The target was a bacterial protein of the DUF3501 family. Its binding site combined a partly hydrophobic patch of β-sheet with surrounding helices and loops rich in acidic residues.

Target sequence: MKLKRNDLWSLEEYAAERESFRAMILKHKKVRQVALGPHATLYFEDRLTMKYQVQEMLRVERIFEREEIEEELAAYNPLIPDGRNWKATFMIEYGDEDERREALSKMGGIEETLWVQVGNGEKSYAITNEDMERTRDTKAAAVHFTRFELSDTDLESIKNGHEIRFGLDHPSLATTVTLDVKERLSLVADLDL

Starting minibinder, 63 residues: MTIEEMKEFVELLERKFPGIVAELNPADPKFPVLAVKYRGKYLVFKLTKKQAERIIKKLEELQ

Computed backbone of the complex, before any changes:
């Protein structure tokens, strides 16, 4: 699951592959972005999205030394799901900054209400790593790094074709969405079934 | 980078790139990660002193 140096193109190879790879990544990302209404989105990360990020950074900064490449891999590998979870950035989105600030003032605790549900199973609430400091400015409430851990029962239900739903329970933005066929195929590919 | 230096960098991004949404979220304490949305693009970067100029350069390409 983690990226290794041998999973990457050299700078010369990437220059030749880039146009084709970026076109594929654009399509891939479309099924990795799950909207929770008009103002919230889950951006699911996987091996391909992190490979793209690494390859682009190596290219822009002309990084070719092995030690520096390993530093890039070490930074991004923790964002790749482990086969029993999903990892996503949860983002509250408004086009107007004042509107966003106003909305966020009413959304305290919204990240604690983010969940996944497989079939008729129990809701599994996302785990966030952001509370290394208890209090942040309003900017801290707009973006959350999240992880959805799946039980053995959930994994079996997914294997049997049951629906996957994500949702929020917060009064300011209550919603439930069911993954469509393409989204489901993409996210299930992250799992060791 | 110290926590204060990282907060100052996020504030710098907010001043330099109008409309940016940016936040620090430590997925790995050794390599704090910056998530941003700018000009319709969602991007994730590791944040170090070495990487700060690279992040600005990447964001300038989106202007």
């Amino acid at each position: 699951m983690k990226l290794k140096r041998n999973d990457l193109w050299s700078l010369e190879e990437y220059a030749a592959e880039r146009e084709s790879f970026r076109a594929m990544i654009l399509k891939h990302k479309k099924v990795r972005q799950v909207a929770l209404g008009p103002h919230a989105t889950l951006y699911f990360e996987d091996r391909l999205t992190m490979k793209y990020q690494v390859q682009e950074m190596l290219r822009v900064e002309r990084i070719f030394e092995r030690e520096e490449i390993e530093e890039e891999l070490a930074a991004y590998n923790p964002l790749i799901p482990d086969g029993r979870n999903w990892k996503a950035t949860f983002m509250i989105e408004y086009g107007d900054e004042d509107e966003r600030r106003e909305a966020l003032s009413k959304m305290g605790g919204i990240e604690e209400t983010l969940w996944v549900q497989v079939g008729n199973g129990e809701k599994s609430y996302a785990i966030t790593n952001e509370d290394m400091e208890r209090t942040r400015d309003t900017k801290a409430a707009a973006v959350h790094f999240t992880r959805f851990e799946l039980s053995d029962t959930d994994l079996e239900s997914i294997k049997n074709g049951h629906e996957i739903r994500f949702g929020l329970d917060h009064p300011s933005l209550a919603t439930t969405v069911t993954l469509d066929v393409k989204e489901r195929l993409s996210l299930v590919a992250d799992l060791d079934l | 980078m110290t926590i204060e230096e990282m907060k100052e960098f996020v504030e710098l991004l907010e001043r330099k790139f109008p409309g940016i949404v940016a936040e620090l979220n430590p997925a790995d304490p050794k390599f704090p990660v910056l998530a941003v949305k700018y000009r319709g693009k969602y991007l994730v970067f590791k944040l170090t002193k070495k990487q700060a100029e690279r992040i600005i350069k990447k964001l300038e390409e989106l202007q």

Each step made substitutions in the reference, the best design up to that point. All structures and binding effects came from computation rather than measurement.

## Step 1: E23R+V44R

Binder E23 formed a salt bridge with target R136 and touched A140 and V143, while binder V44, in the third strand, made only a backbone hydrogen bond to target Q53. For E23R+V44R, predicted affinity stayed about level, and the starting design remained the reference. In a shifted pose, R23 paired with target D131 and R44 with target E45. Lost packing against target M132 and F145 may have offset these gains.

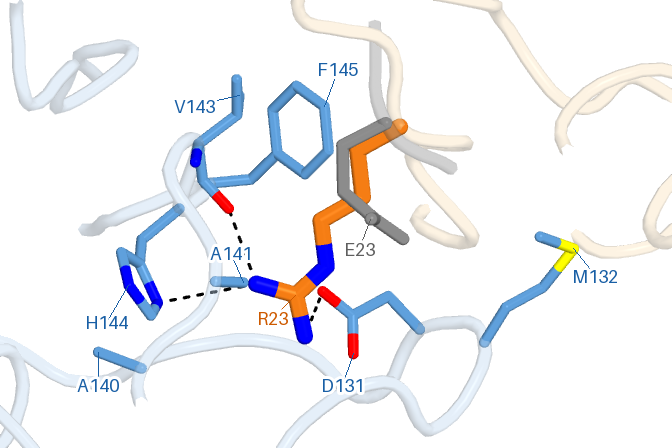
E23R near target D131, V143 and F145, with the old side chain in gray, the new one in orange and target residues in blue. Throughout, dashed lines are the polar contacts of just the one model drawn; the text follows the consensus of the predictions, so the two can differ.

## Step 2: D28N+V44W

Binder loop residue D28 had no steady partner, and V44 met target Q53 through its backbone alone. On this prediction, D28N+V44W made binding far stronger, and the variant became the reference. The pose shifted: W44 packed against target E45, Q53, L79 and F145, N28 bonded to the backbone of target A74, and binder G19 and I20 reached target R100. The large indole plausibly filled space that valine could not, although neither substitution was tested alone.

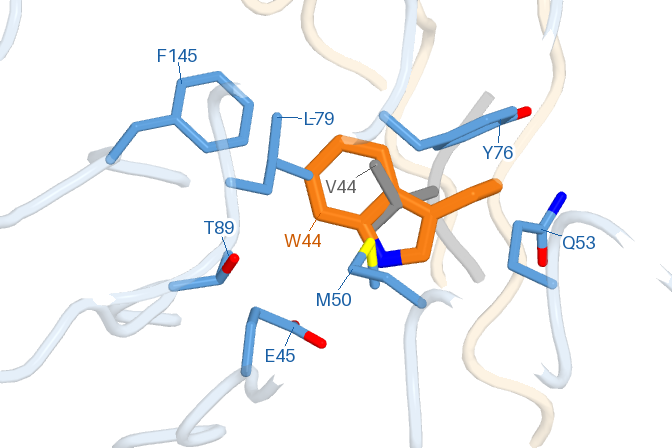
V44W among target E45, Q53, L79 and F145.

## Step 3: E23R+L24V

In the binder's first strand, E23 now lay against target V143 and F145, and L24 against target M132. The E23R+L24V variant was predicted to bind better and was carried forward. R23 added a salt bridge to target D131 and a hydrogen bond to the V143 backbone, whereas V24 only grazed target F145. Arginine probably suited the acidic loop, but its contribution was not isolated, and it had brought no net gain alongside V44R.

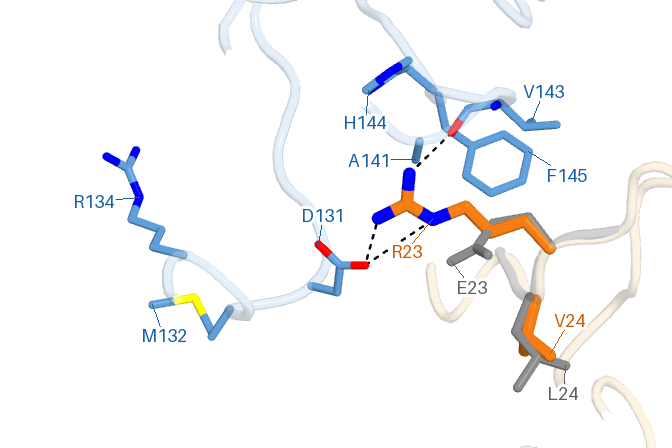
E23R+L24V beside target D131, M132, V143 and F145.

## Step 4: Y42F+W44R

Binder Y42 rested on target Y43, T89 and M91 and hydrogen-bonded to E45 and T89; its neighbour W44 contacted target E45, Q53, L79 and F145. Following Y42F+W44R, the modelled complex was less stable. F42 lacked the hydroxyl bonds, and R44 paired with target E45 but left L79 and F145. The salt bridge apparently could not repay these losses.

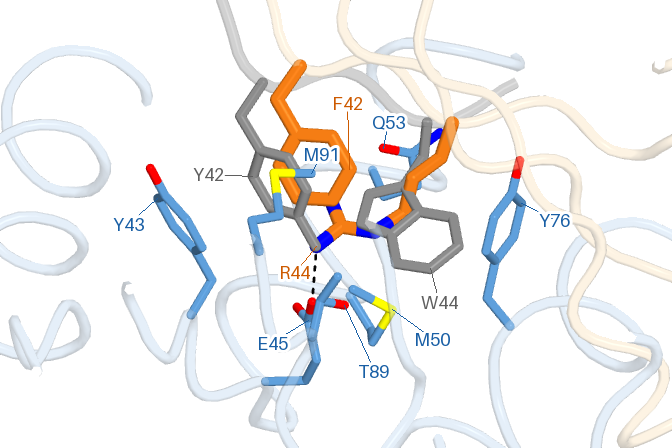
Y42F+W44R with target E45, Q53, T89 and M91.

## Step 5: G19A+F31W

In the binder's loops, the G19 backbone bonded to target E97 and R100, and F31 covered target E71, A74 and A75. For G19A+F31W, predicted affinity fell sharply. A19 scarcely reached target R100, and W31 lost target A74. The loop may have needed glycine's conformational freedom, or tryptophan may have fitted the helix surface poorly.

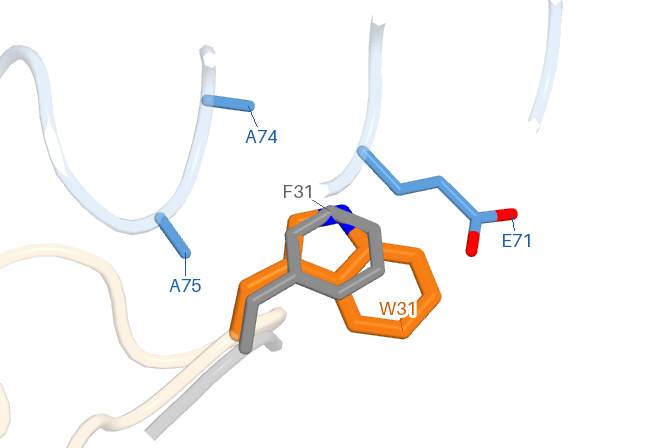
F31W against target E71, A74 and A75.

## Step 6: Y42H+W44M

Binder Y42 and W44 both hydrogen-bonded to target E45 and together covered the patch around M91 and F145. Y42H+W44M was computed to weaken binding. H42 touched only target M91, and M44 kept only the backbone bond to target Q53. The smaller side chains probably left this surface underfilled.

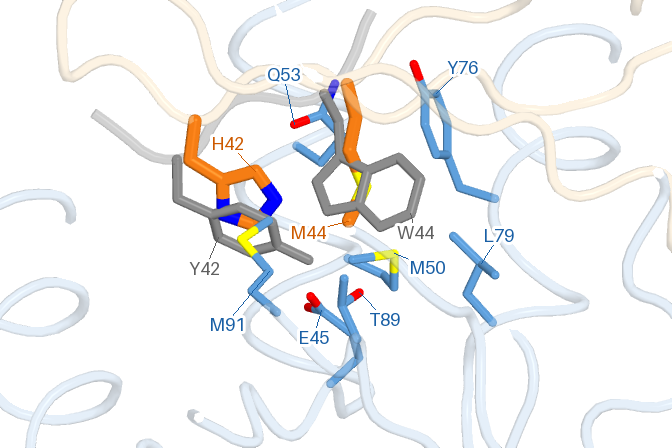
Y42H+W44M near target E45, Q53, L79 and M91.

## Step 7: A35M+W44H

A35, in the binder's second strand, shared target F145 with binder W44. The A35M+W44H variant was predicted to bind far worse. M35 extended to target M91 and V143, but H44 retained only target Q53, and binder G19 lost its backbone bonds. Loss of the indole, crowding by methionine, or both could have been responsible.

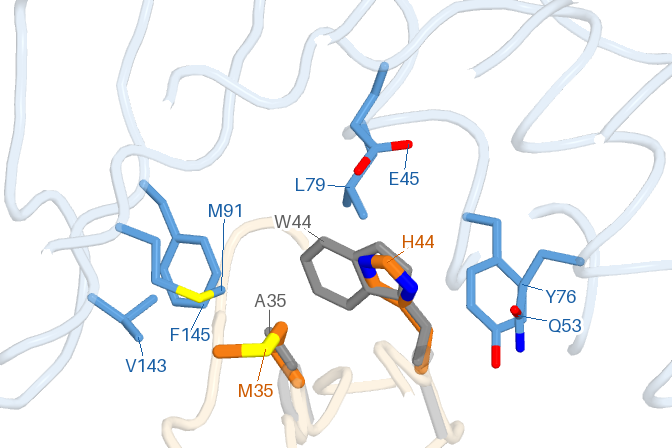
A35M+W44H with target Q53, M91, V143 and F145.

## Step 8: A27L+V33I

Binder loop residue A27 brushed target P78, and V33, in the second strand, sat against target A75 and Y76. Following A27L+V33I, the modelled complex was much less stable. L27 packed against target P78 and I33 kept valine's partners, so local contacts did not explain the drop. Added bulk may have disturbed the fit elsewhere, since binder K37 and Y42 lost hydrogen bonds to target Y43 and E45, respectively.

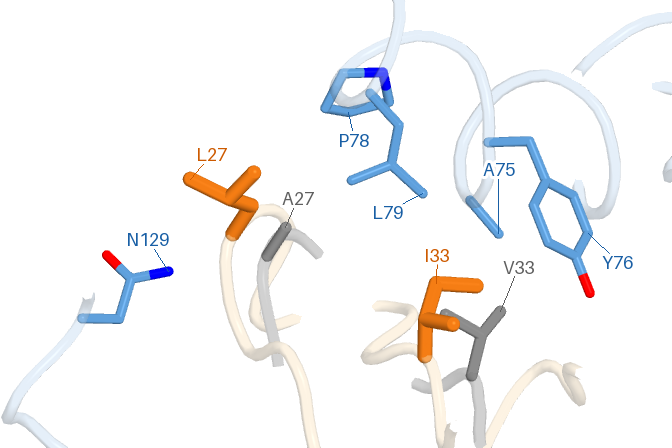
A27L+V33I beside target A75, Y76 and P78.

## Step 9: Q51V+R54H

From the binder's second helix, Q51 hydrogen-bonded to target E61 and R54 formed a salt bridge with it. For Q51V+R54H, computed affinity declined relative to the reference. V51 merely leaned on the glutamate, and H54 hardly reached it. This carboxylate seemed to favor long hydrogen-bond donors and a positive charge.

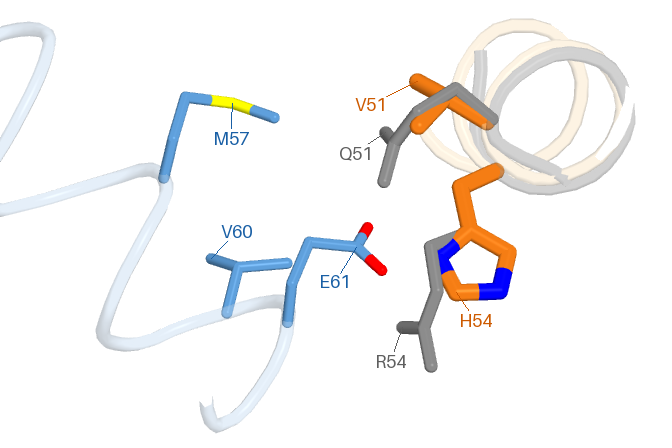
Q51V+R54H facing target M57, V60 and E61.

## Step 10: G19D+Y42H

Binder G19 held target E97 and R100 through its backbone, while Y42 bonded to target E45 and T89. On this prediction, G19D+Y42H made binding weaker. D19 gained a salt bridge to target R101 but lay close to the like-charged E97. H42 bonded to target E93 instead of tyrosine's partners. Repulsion and the missing tyrosine contacts probably outweighed the new bonds.

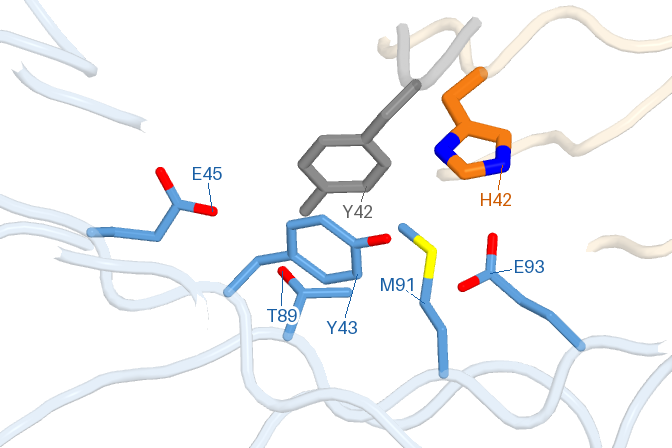
Y42H among target E45, T89, M91 and E93.

## Step 11: G19W+W44N

Binder G19 adjoined target E97 and R100, and W44 spanned target Q53, L79 and F145. The G19W+W44N variant was expected to bind less well. W19 made only glancing contact with target R100, N44 lost target E45 and F145, and binder V21 left target A142 and V143. Both a distorted loop and reduced packing were plausible causes.

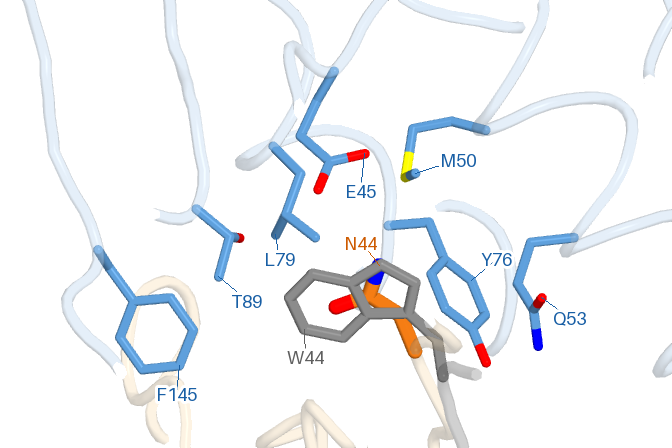
W44N with target E45, Q53, L79 and F145.

## Step 12: K46L+R54E

K46, in the binder's third strand, formed salt bridges with target E71 and E72, as R54 did with target E61. Following K46L+R54E, the complex was predicted to be far less stable. The binder could not be placed reliably, so no new contacts could be assigned. Removing positive charge and adding a carboxylate probably spoiled its complementarity with these acidic helices.

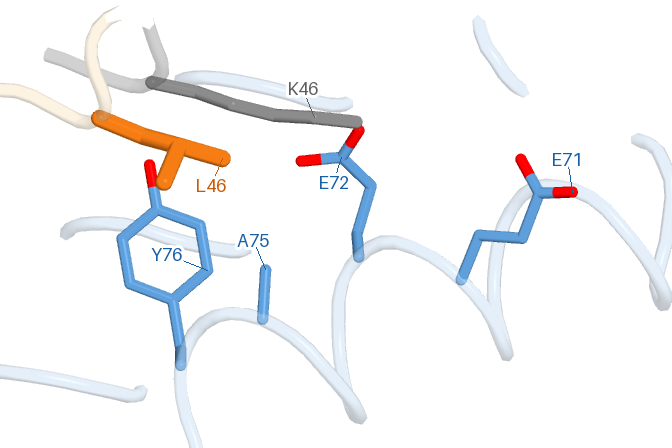
K46L with target E71, E72, A75 and Y76.

## Step 13: R23N+V33M

Binder R23 engaged target D131, V143 and F145, and V33 touched target A75 and Y76. For R23N+V33M, predicted affinity fell. N23 preserved the strand contacts but not the salt bridge to target D131. M33 additionally reached target L79, while binder K46 lost its backbone bond to target Y76. The missing charge or extra bulk at position 33 may have been the cost.

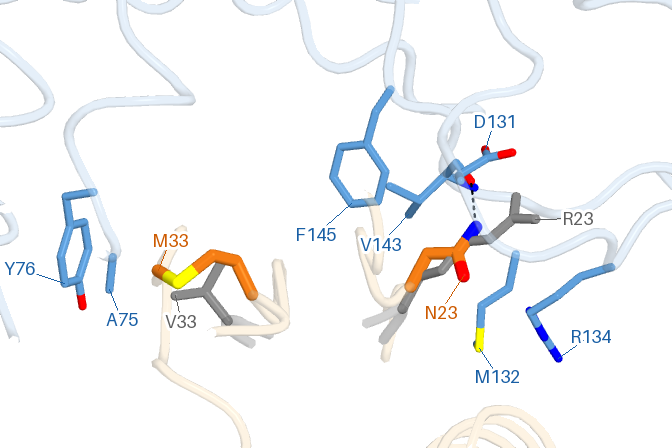
R23N+V33M near target A75, Y76, D131 and V143.

## Step 14: P26M+K46R

Binder loop residue P26 lay just within reach of target E130, and K46 contacted target E71, E72, A75 and Y76. P26M+K46R was computed to strengthen binding, and the variant replaced the reference from step 3. M26 formed a backbone-to-backbone hydrogen bond with target E130 and packed against M132. R46 kept the salt bridges and added packing on target Y76, while binder R23 engaged target M132, R134 and A141. Replacing proline frees a backbone NH, and arginine offers a broader charged group than lysine; either might have helped.

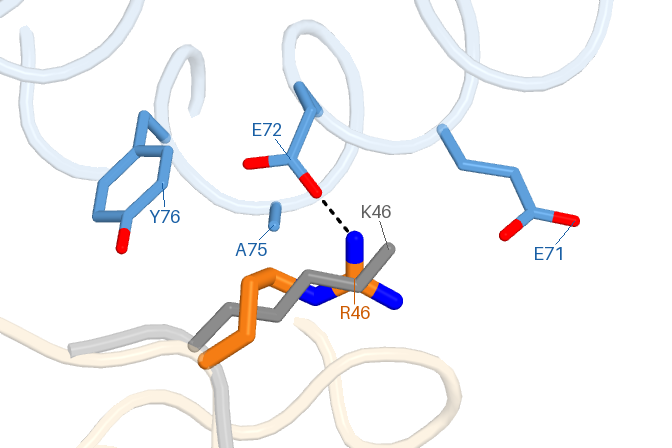
K46R against target E71, E72, A75 and Y76.

## Step 15: M6E+Y42E

M6, in the binder's first helix, rested on target M132, and Y42 still bonded to target E45 and T89. The M6E+Y42E variant was predicted to bind much worse. E6 had no steady contact, E42 brought a like charge near target E45, and binder R23 lost part of its hold on the target loop. Glutamate probably suited neither the nonpolar partner nor the acidic one.

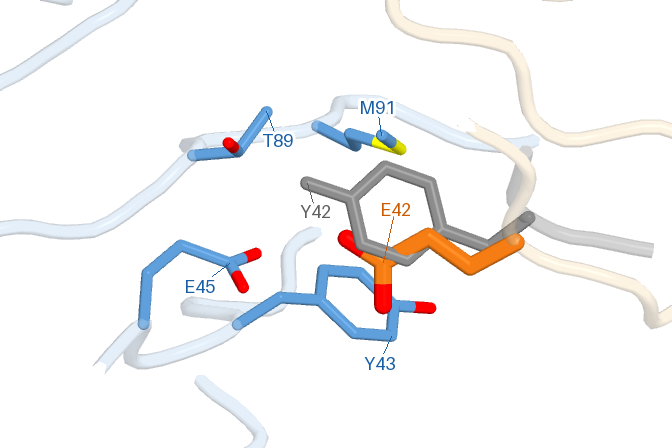
Y42E beside target Y43, E45, T89 and M91.

## Step 16: A35N+W44N

Binder A35 and W44 both lay against target F145, with the tryptophan also reaching L79. Following A35N+W44N, the modelled complex was far less stable. N35 hydrogen-bonded to target T89 and N44 to target E45, but position 44 no longer covered target L79 or F145. Polar bonds appeared to be a poor exchange for hydrophobic burial here.

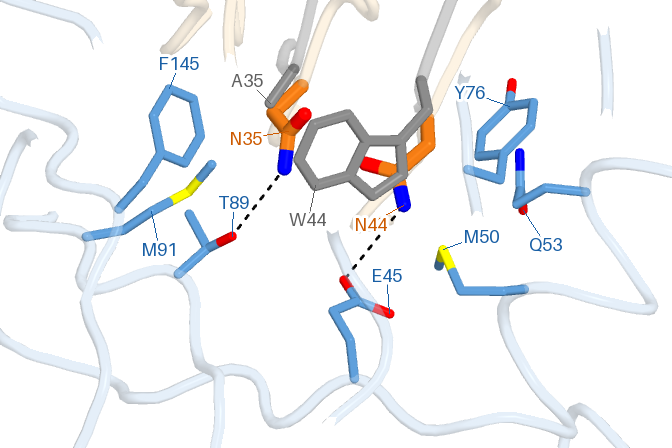
A35N+W44N among target E45, Q53, T89 and F145.

## Step 17: V21L+N25R

In the binder's first strand, V21 touched target R100, A142 and V143, while N25 bonded to target E130 and lay on F145. For V21L+N25R, predicted affinity stayed about level, and the reference was retained. L21 exchanged target A142 for M91, and R25 exchanged target E130 for L79. Gains and losses, including the broken salt bridge from binder R23 to target D131, presumably cancelled.

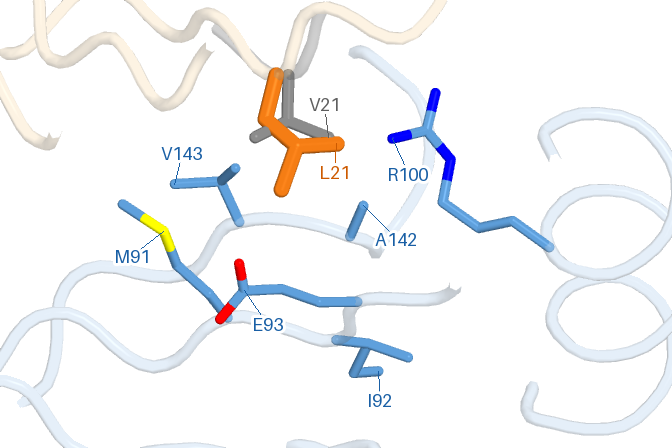
V21L near target M91, R100, A142 and V143.

## What the predictions favored

The best design was that of step 14, which carried E23R+L24V+P26M+D28N+V44W+K46R. It had a confidently modelled interface and was predicted to bind far better than the starting design.

Final sequence: MTIEEMKEFVELLERKFPGIVARVNMANPKFPVLAVKYRGKYLWFRLTKKQAERIIKKLEELQ

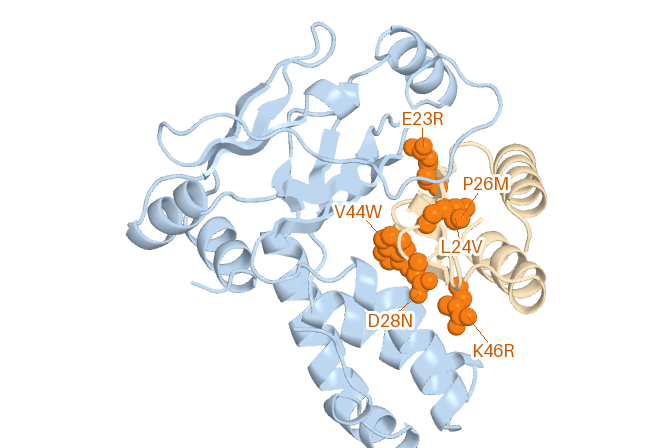
The whole final complex, with the target in pale blue, the binder in pale orange and side chains that differ from the start as orange spheres.

Because substitutions came in pairs, preferences at single positions remained inferences. At the centre, the predictions favored large aromatic binder residues: tryptophan at 44 over target Q53, L79 and F145, and tyrosine at 42, with its ring on target M91 and its hydroxyl toward E45 and T89. Around them they favored long basic side chains, with binder R23 facing target D131, R46 facing target E71 and E72, and R54, supported by Q51, facing target E61. Backbone bonds from binder G19 and M26 secured the edges, while compact A35 and V33 sufficed against the target's sheet and helix.

The predictions disfavored variants that shrank the aromatic pair, replaced G19, enlarged positions 33 or 35, or placed acidic side chains near the target's carboxylates. New polar bonds did not rescue variants that had given up the central aromatic packing.